Substitutions in a minibinder against cytochrome c'

The target was cytochrome c'.

Target sequence: QFAKPEDAVKYRQSALTLMASHFGRMTPVVKGQAPYDAAQIKANVEVLKTLSALPWAAFGPGTEGGDARPEIWSDAASFKQKQQAFQDNIVKLSAAADAGDLDKLRAAFGDVGASCKACHDAYRKKK

Starting binder sequence: MSEEEKRRLIEEGRRILKEKFPEEYKTFKPDKSLNYESEGQRDENGNPPAFLFTEDNIYVFYLDDEGRVVDVDIIKPEDLI

A model of the two together, with the target as the first chain:
């Protein structure tokens, strides 16, 4: 529980920033521009998976603010569906990383990336 | 996926990309790209994605039941941060 709505905003923004860092750093590997180290990727995805569970509790009632569009709260069922799709795709990414399977990692990376974009397009304020 | 299937995917996706994202079409470079089909992140009509990883963007080609590209989306580097 957050003492103030501002604390919830700061928490979810911080969690999402860390998630973006750990997801984005894998991009050169997925694109074939950097070598695939299965152990390094597995360790990184374990961190990302842990982080991926953190932001959602910080979107509770009364936590409007930051870059979050009000449709998160007024269209809560759709927001939750996008959250669930993202988390399902993280599970697939984790399984691919655990298996050391670069082809499955690339497909799951695409799925996670597409789910990030879908949620941002629907629920993040534009610049 | 065979080189011929990849070429068909790119050709079909390019047509929709030109119509839907004309600015991004101008810089679309599928050479040295990697493509991967998935059943994970489907579009609003339930069509599964085929991802094309290029040197800049990730292109999403949504496939119908016959494997034809019916829609396109773009994941830009800024969409992932």
């Amino acid at each position: 529980q957050f003492a103030k709505p501002e604390d919830a905003v700061k928490y979810r923004q911080s969690a999402l920033t860390l998630m973006a860092s750990h997801f984005g750093r894998m991009t050169p590997v997925v694109k074939g521009q950097a070598p695939y180290d299965a152990a390094q990727i597995k360790a990184n995805v374990e961190v990302l998976k842990t982080l991926s569970a953190l932001p959602w509790a910080a979107f509770g009632p009364g936590t409007e603010g930051g870059d979050a569009r009000p449709e998160i709260w007024s269209d809560a069922a759709s927001f939750k569906q996008k959250q669930q799709a993202f988390q399902d795709n993280i599970v697939k990414l984790s399984a691919a990383a655990d298996a050391g399977d670069l082809d499955k990692l690339r497909a799951a990376f695409g799925d996670v990336g597409a789910s990030c974009k879908a949620c941002h397009d629907a629920y993040r304020k534009k610049k | 996926m065979s080189e011929e299937e990849k070429r068909r995917l790119i050709e079909e996706g390019r047509r929709i990309l030109k119509e839907k994202f004309p600015e991004e079409y101008k810089t679309f470079k599928p050479d040295k790209s990697l493509n991967y089909e998935s059943e994970g992140q489907r579009d609003e009509n339930g069509n599964p994605p085929a991802f094309l990883f290029t040197e800049d963007n990730i292109y999403v080609f949504y496939l119908d039941d016959e494997g034809r590209v019916v829609d396109v989306d773009i994941i830009k580097p800024e969409d992932l941060i």

All structures and effects on binding described here came from computation rather than measurement.

(1) The binder substitution Y36→F was predicted to leave binding about the same. In the first strand, Y36 had hydrogen-bonded to target D103 and R106 and rested against both and A107, whereas phenylalanine, lacking the hydroxyl, held no steady contact. New contacts from binder N35 to target R106, and from binder F53 and E55 to target K31, may have compensated. The starting sequence remained the working design.

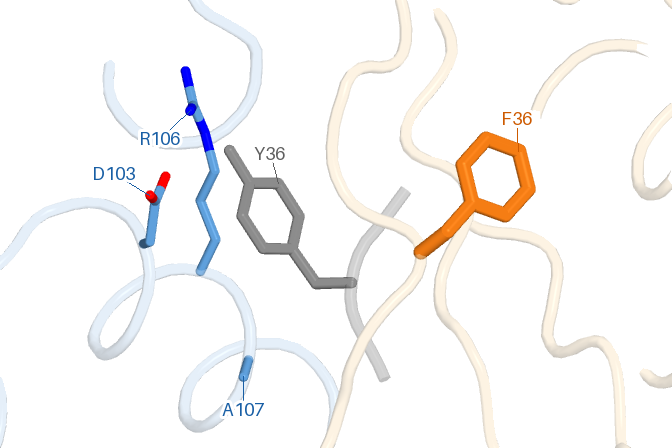
Y36→F with target D103, R106 and A107, showing the old side chain in gray, the new one in orange and target residues in blue. The close-ups each come from a single predicted structure, whose polar contacts are dashed; the text counts only contacts that most of the models share.

(2) The loop variant E78→L was predicted to bind worse than the working design and was dropped. The glutamate had only grazed target R124, and the leucine only grazed target G24. The cost may have arisen elsewhere, since binder Q41 lost its hydrogen bond to target N89, and binder D79 and L80 lost their packing against target K117 and G113, respectively.

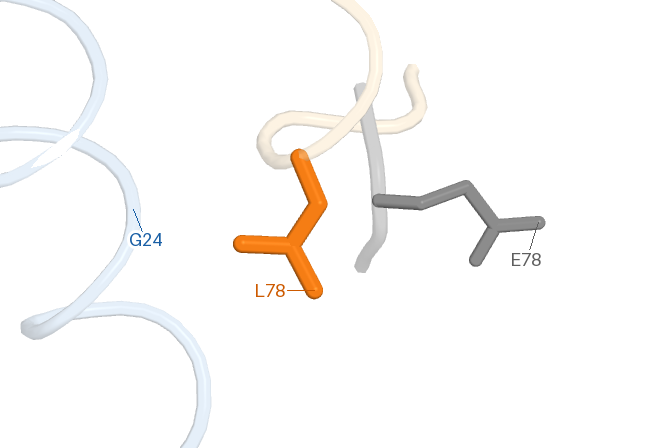
E78→L with target G24, the old binder superimposed on the new pose.

(3) L80→I, in the same loop, made no appreciable difference to the score, and leucine was retained. L80 had lain against target F23, F109 and G113, while isoleucine, which branches closer to the backbone, kept only F23. Binder F53 gained a contact with target K31. A hydrophobic side chain touching target F23 may have been sufficient here.

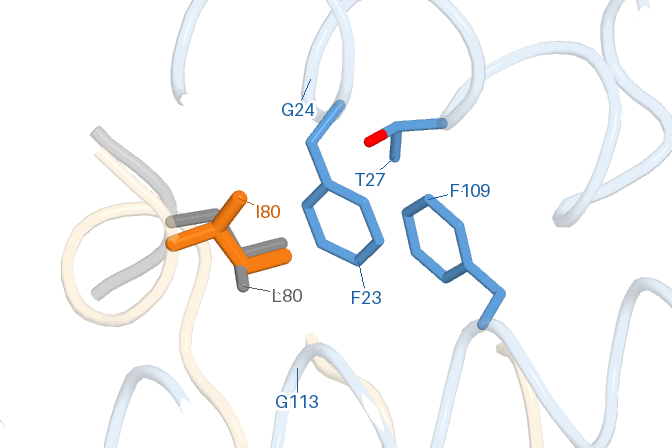
L80→I with target F23, G24, T27, F109 and G113.

(4) Q41→F was predicted to weaken binding and was not kept. This loop glutamine had hydrogen-bonded to target N89, made a backbone hydrogen bond with target D111 and touched target A114. Phenylalanine lay against target A114 and A118 but formed neither bond, suggesting that added nonpolar contact did not repay the lost polar ones. Binder D73 also came close to the like charge of target D121.

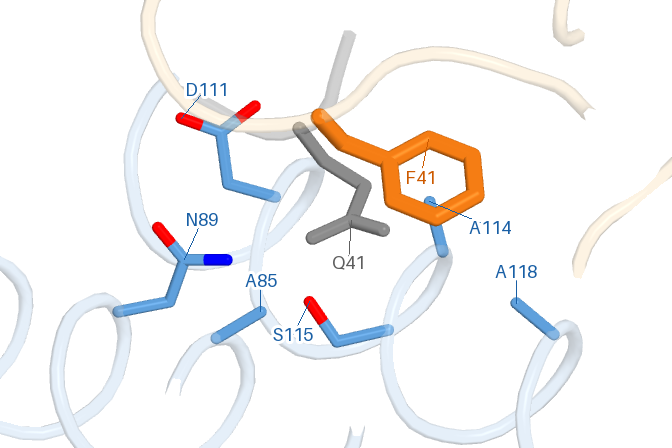
Q41→F with target A85, N89, D111, A114, S115 and A118.

(5) The variant F51→Y was predicted to bind better. In the second strand, F51 had rested on target G110 and D111, where the absence of a glycine side chain lets a ring approach the helix closely. Tyrosine preserved that packing and added hydrogen bonds to the side chain and backbone of target D111, the likely source of the gain. Binder E55 also gained a backbone hydrogen bond with target K31. This variant became the working design.

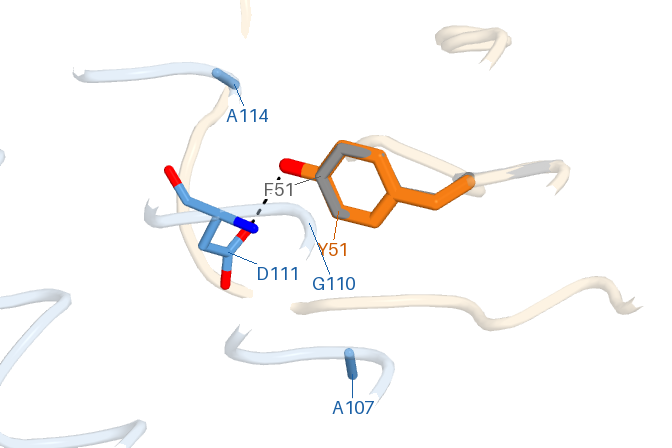
F51→Y with target A107, G110, D111 and A114.

(6) E55→Y was inferior by the score to the new working design and was set aside. Both residues at this loop position made a backbone hydrogen bond with target K31, and the ring added no contact. Binder Q41 stopped packing against target D111. Removing an acid near a lysine may have mattered, but the contacts gave no clear explanation.

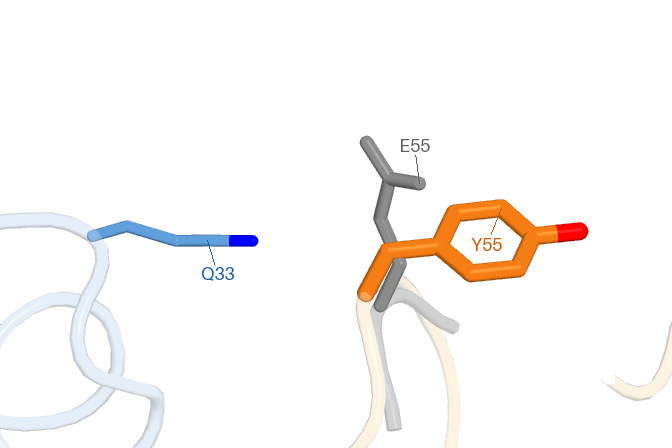
E55→Y with target Q33.

(7) With Y51→E, the design was far less likely to bind, by the model, and tyrosine stayed. Y51 had covered target G110 and D111 and hydrogen-bonded to the latter, but the glutamate variant could not be placed on the target with confidence. Plausibly, it both removed the ring's packing surface and brought a negative charge toward the target aspartate.

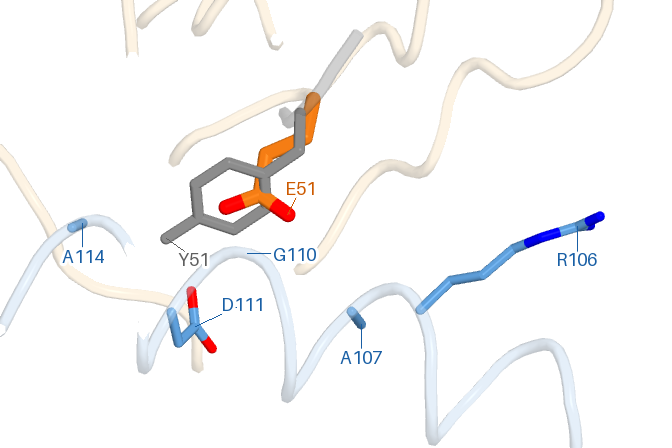
Y51→E with target R106, A107, G110, D111 and A114.

(8) Y51→A was predicted to weaken binding greatly and was rejected. Again no reliable bound arrangement emerged. A methyl group can supply neither the tyrosine's broad contact with target G110 and D111 nor its hydrogen bonds. Because alanine is uncharged, the result suggested that losing the tyrosine was damaging even without charge repulsion.

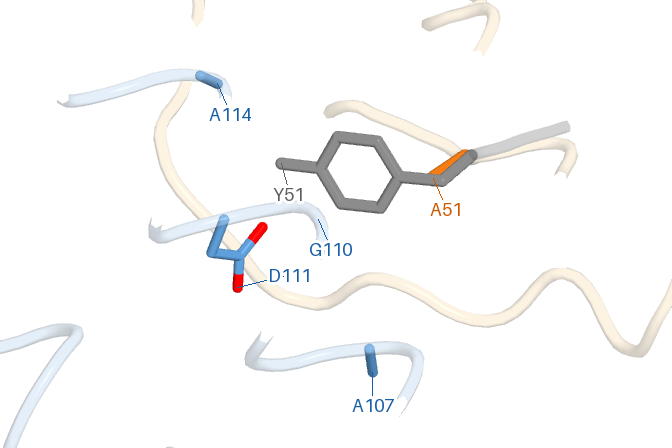
Y51→A with target A107, G110, D111 and A114.

(9) The first-strand variant L34→E was predicted to bind worse and was not adopted. Leucine had leaned against target K31, whereas glutamate found no lasting partner, despite its opposite charge. Much of a lysine side chain is hydrocarbon, and this site appeared to reward nonpolar contact more than the offer of a salt bridge.

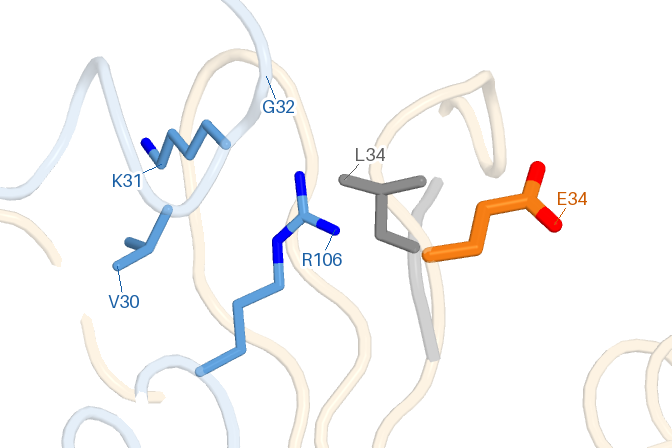
L34→E with target V30, K31, G32 and R106.

(10) F53→D, in the second strand, was far inferior by the score and was discarded. The ring had packed against target V30 and R106, while aspartate touched only target K31. A backbone hydrogen bond with that lysine passed from binder E55 to N57, and binder Q41 lost its packing against target D111. A short, charged side chain was probably a poor cover for the valine and the arginine's hydrocarbon stem.

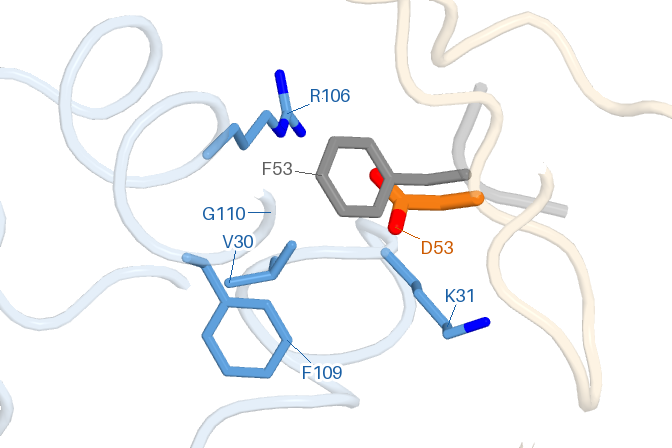
F53→D with target V30, K31, R106, F109 and G110.

(11) L34→F made binding less likely, by the model, so leucine was kept. The larger side chain lay against target R106 instead of K31. Binder Y51 gained a hydrogen bond to the backbone of target G110, but binder Q41 no longer packed against target D111. Hydrophobicity alone seemed insufficient at position 34, where shape probably mattered as well.

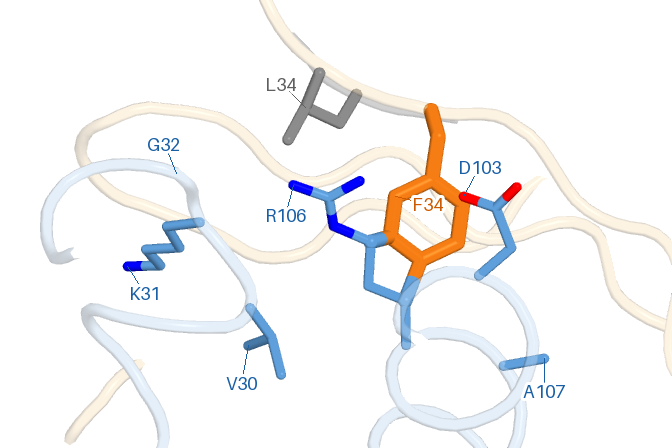
L34→F with target V30, K31, G32, D103, R106 and A107.

(12) T54→D was predicted to weaken binding, and the working design was unchanged. Threonine and aspartate each made a backbone hydrogen bond from this loop to target K31, and the added charge formed no salt bridge. Binder F53 gained packing against target F109, while binder Q41 lost packing against target D111. These shifts did not clearly account for the decline.

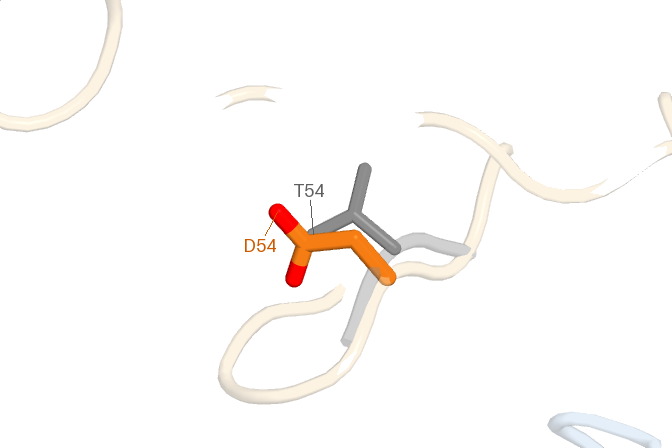
T54→D, with no target residue near enough to be drawn.

(13) The variant N35→L was predicted to bind far better and became the working design, carrying Y51 with it. Neither residue at this first-strand position touched the target steadily. Binder Y51 gained packing against target A114, and binder E55 lost its backbone hydrogen bond with target K31, which hardly explained so large a gain. Leucine generally suits a strand better than asparagine and may have steadied the binder's own structure.

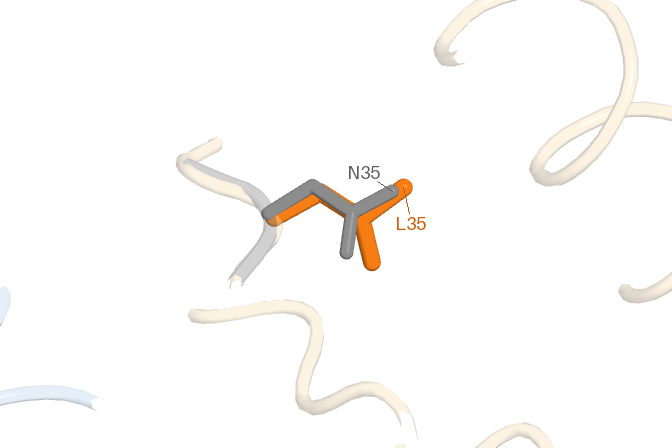
N35→L, with no target residue close enough to appear.

(14) I75→D was predicted to bind far worse than the updated working design and was dropped. In the fourth strand, isoleucine had packed against target A114, whereas aspartate hydrogen-bonded to that residue's backbone. Binder Y51 also lost contact with target A114, and binder L34 and T54 with target K31. The new bond probably could not offset the lost packing and the cost of drawing a carboxylate out of water.

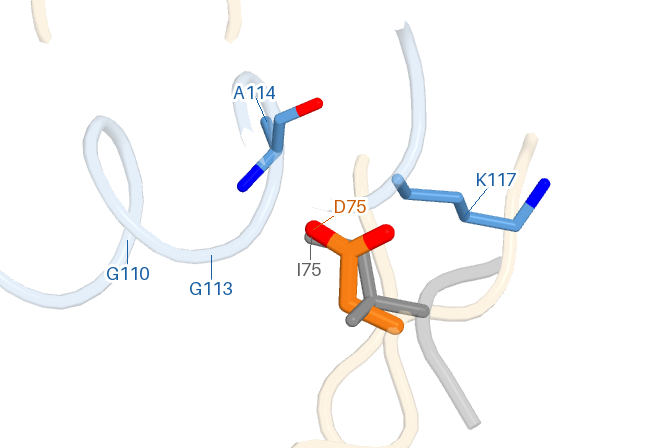
I75→D with target G110, G113, A114 and K117.

(15) By the score, L34→A was far inferior, and it was not carried forward. In the working design, leucine by then touched both target K31 and R106, while alanine held neither. Binder F53 picked up a contact with target K31, apparently without making up the loss. Alanine was presumably too short to span the two target side chains.

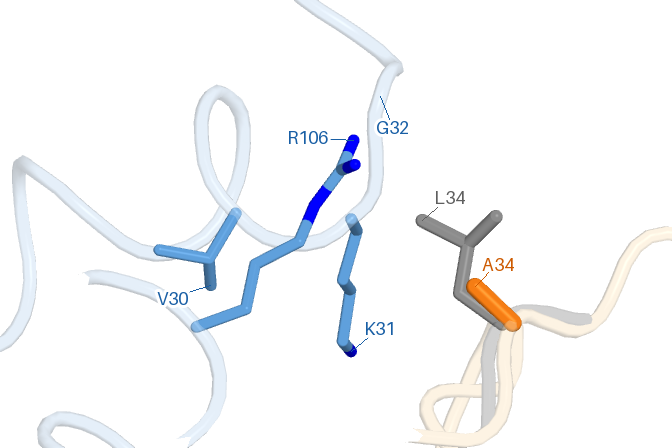
L34→A with target V30, K31, G32 and R106.

(16) The loop variant D79→I was less likely to bind, by the model, and aspartate was retained. D79 had touched target K117 and made a backbone hydrogen bond with target H120, although it sat near the like charge of target D121. Isoleucine removed that repulsion and packed against target C116 and K117, but lacked the bond. Binder L34 and T54 also lost contact with target K31, and binder L80 with target G113. Together these losses may have outweighed the relief.

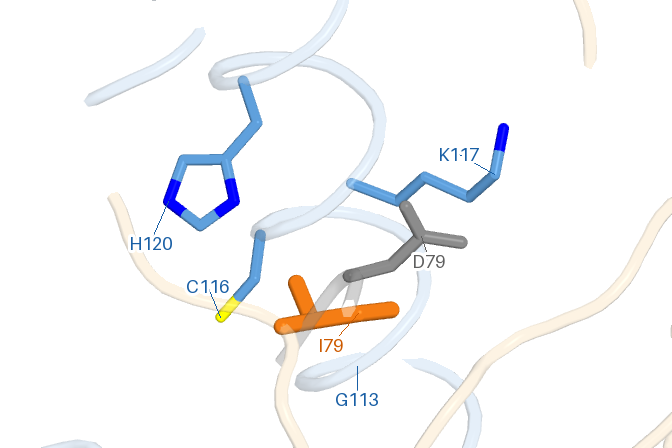
D79→I with target G113, C116, K117 and H120.

(17) D56→L was predicted to bind about as well as the working design, which stayed as it was. Both residues made a backbone hydrogen bond from this loop to target K31, and binder E55 regained one with the same lysine. A contact made through the main chain would explain why such different side chains were tolerated.

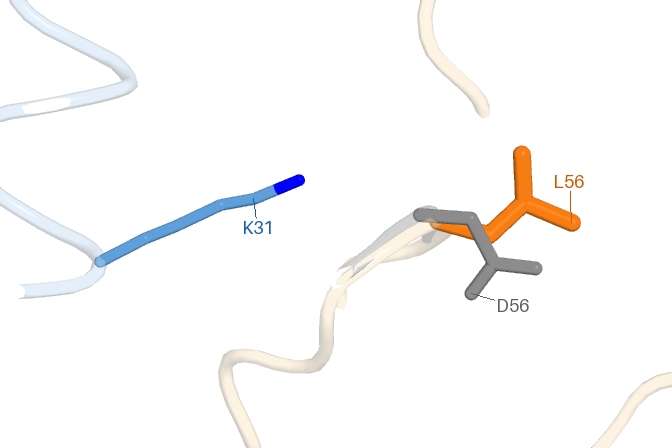
D56→L with target K31.

(18) L34→V was predicted to weaken binding sharply and was rejected. Valine, one carbon smaller than leucine, kept the contact with target R106 but not that with K31, which binder F53 touched instead. Binder Y51 also lost its hydrogen bond to the backbone of target D111. Every replacement tried at position 34 had given up the lysine contact, suggesting that leucine's reach and shape both mattered.

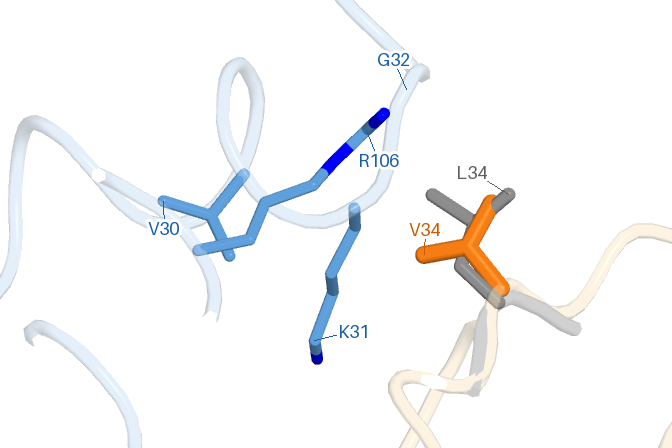
L34→V with target V30, K31, G32 and R106.

(19) Y51→P left the design far less likely to bind, by the model, and was discarded. Tyrosine had packed against target G110, D111 and A114 and hydrogen-bonded to the first two, whereas the proline variant yielded no trustworthy placement on the target. Proline lacks the aromatic ring and hydroxyl, and with no backbone amide hydrogen it may also have disrupted the second strand.

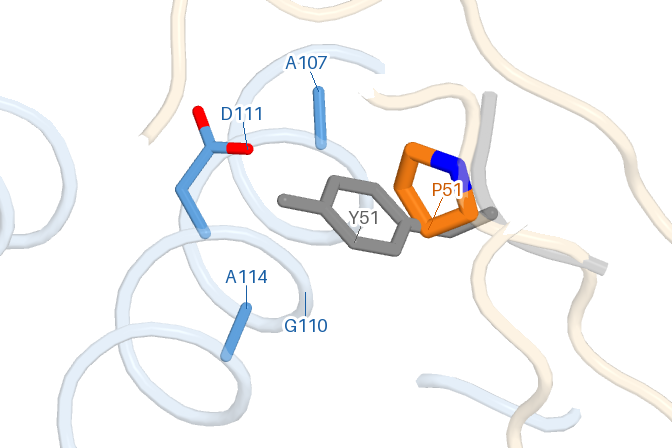
Y51→P with target A107, G110, D111 and A114.

The best design overall carried F51→Y and N35→L. It was predicted to bind far better than the starting design, and its interface was modelled with confidence.

Final binder sequence: MSEEEKRRLIEEGRRILKEKFPEEYKTFKPDKSLLYESEGQRDENGNPPAYLFTEDNIYVFYLDDEGRVVDVDIIKPEDLI

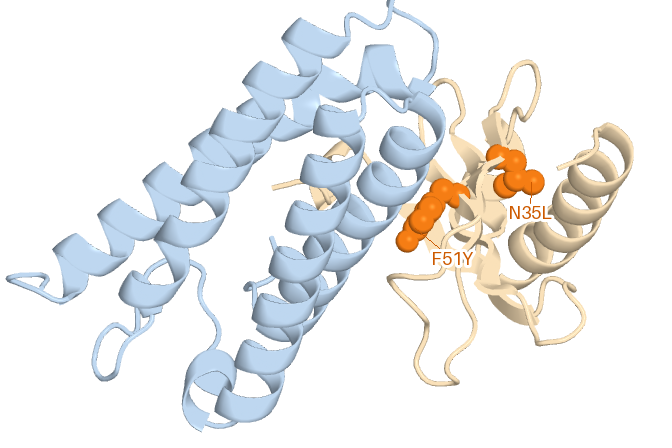
The whole final complex, with the target in pale blue, the binder in pale orange and the side chains from N35→L and F51→Y as orange spheres.

Against this target, the predictions favored a tyrosine at binder position 51, with its ring against target G110, D111 and A114 and its hydroxyl available for hydrogen bonds. Around it they favored nonpolar side chains of suitable shape: leucine at 34 against target K31 and R106, phenylalanine at 53 against target V30 and R106, and isoleucine at 75 against target A114. Leucine was strongly preferred to asparagine at binder position 35, although it made no steady contact with the target.

In the binder's loops, the predictions favored keeping Q41 for its hydrogen bonds with target N89 and D111, and D79 beside target K117 and H120. They also favored T54, E55 and E78 over the single alternative tried for each, for less evident reasons, while Y36→F, D56→L and L80→I were tolerated. The changes to avoid, by the model, were acidic side chains at binder positions 34, 51, 53 and 75, loss of the ring at 51, a smaller or aromatic residue at 34, and hydrophobic replacements for Q41 and D79.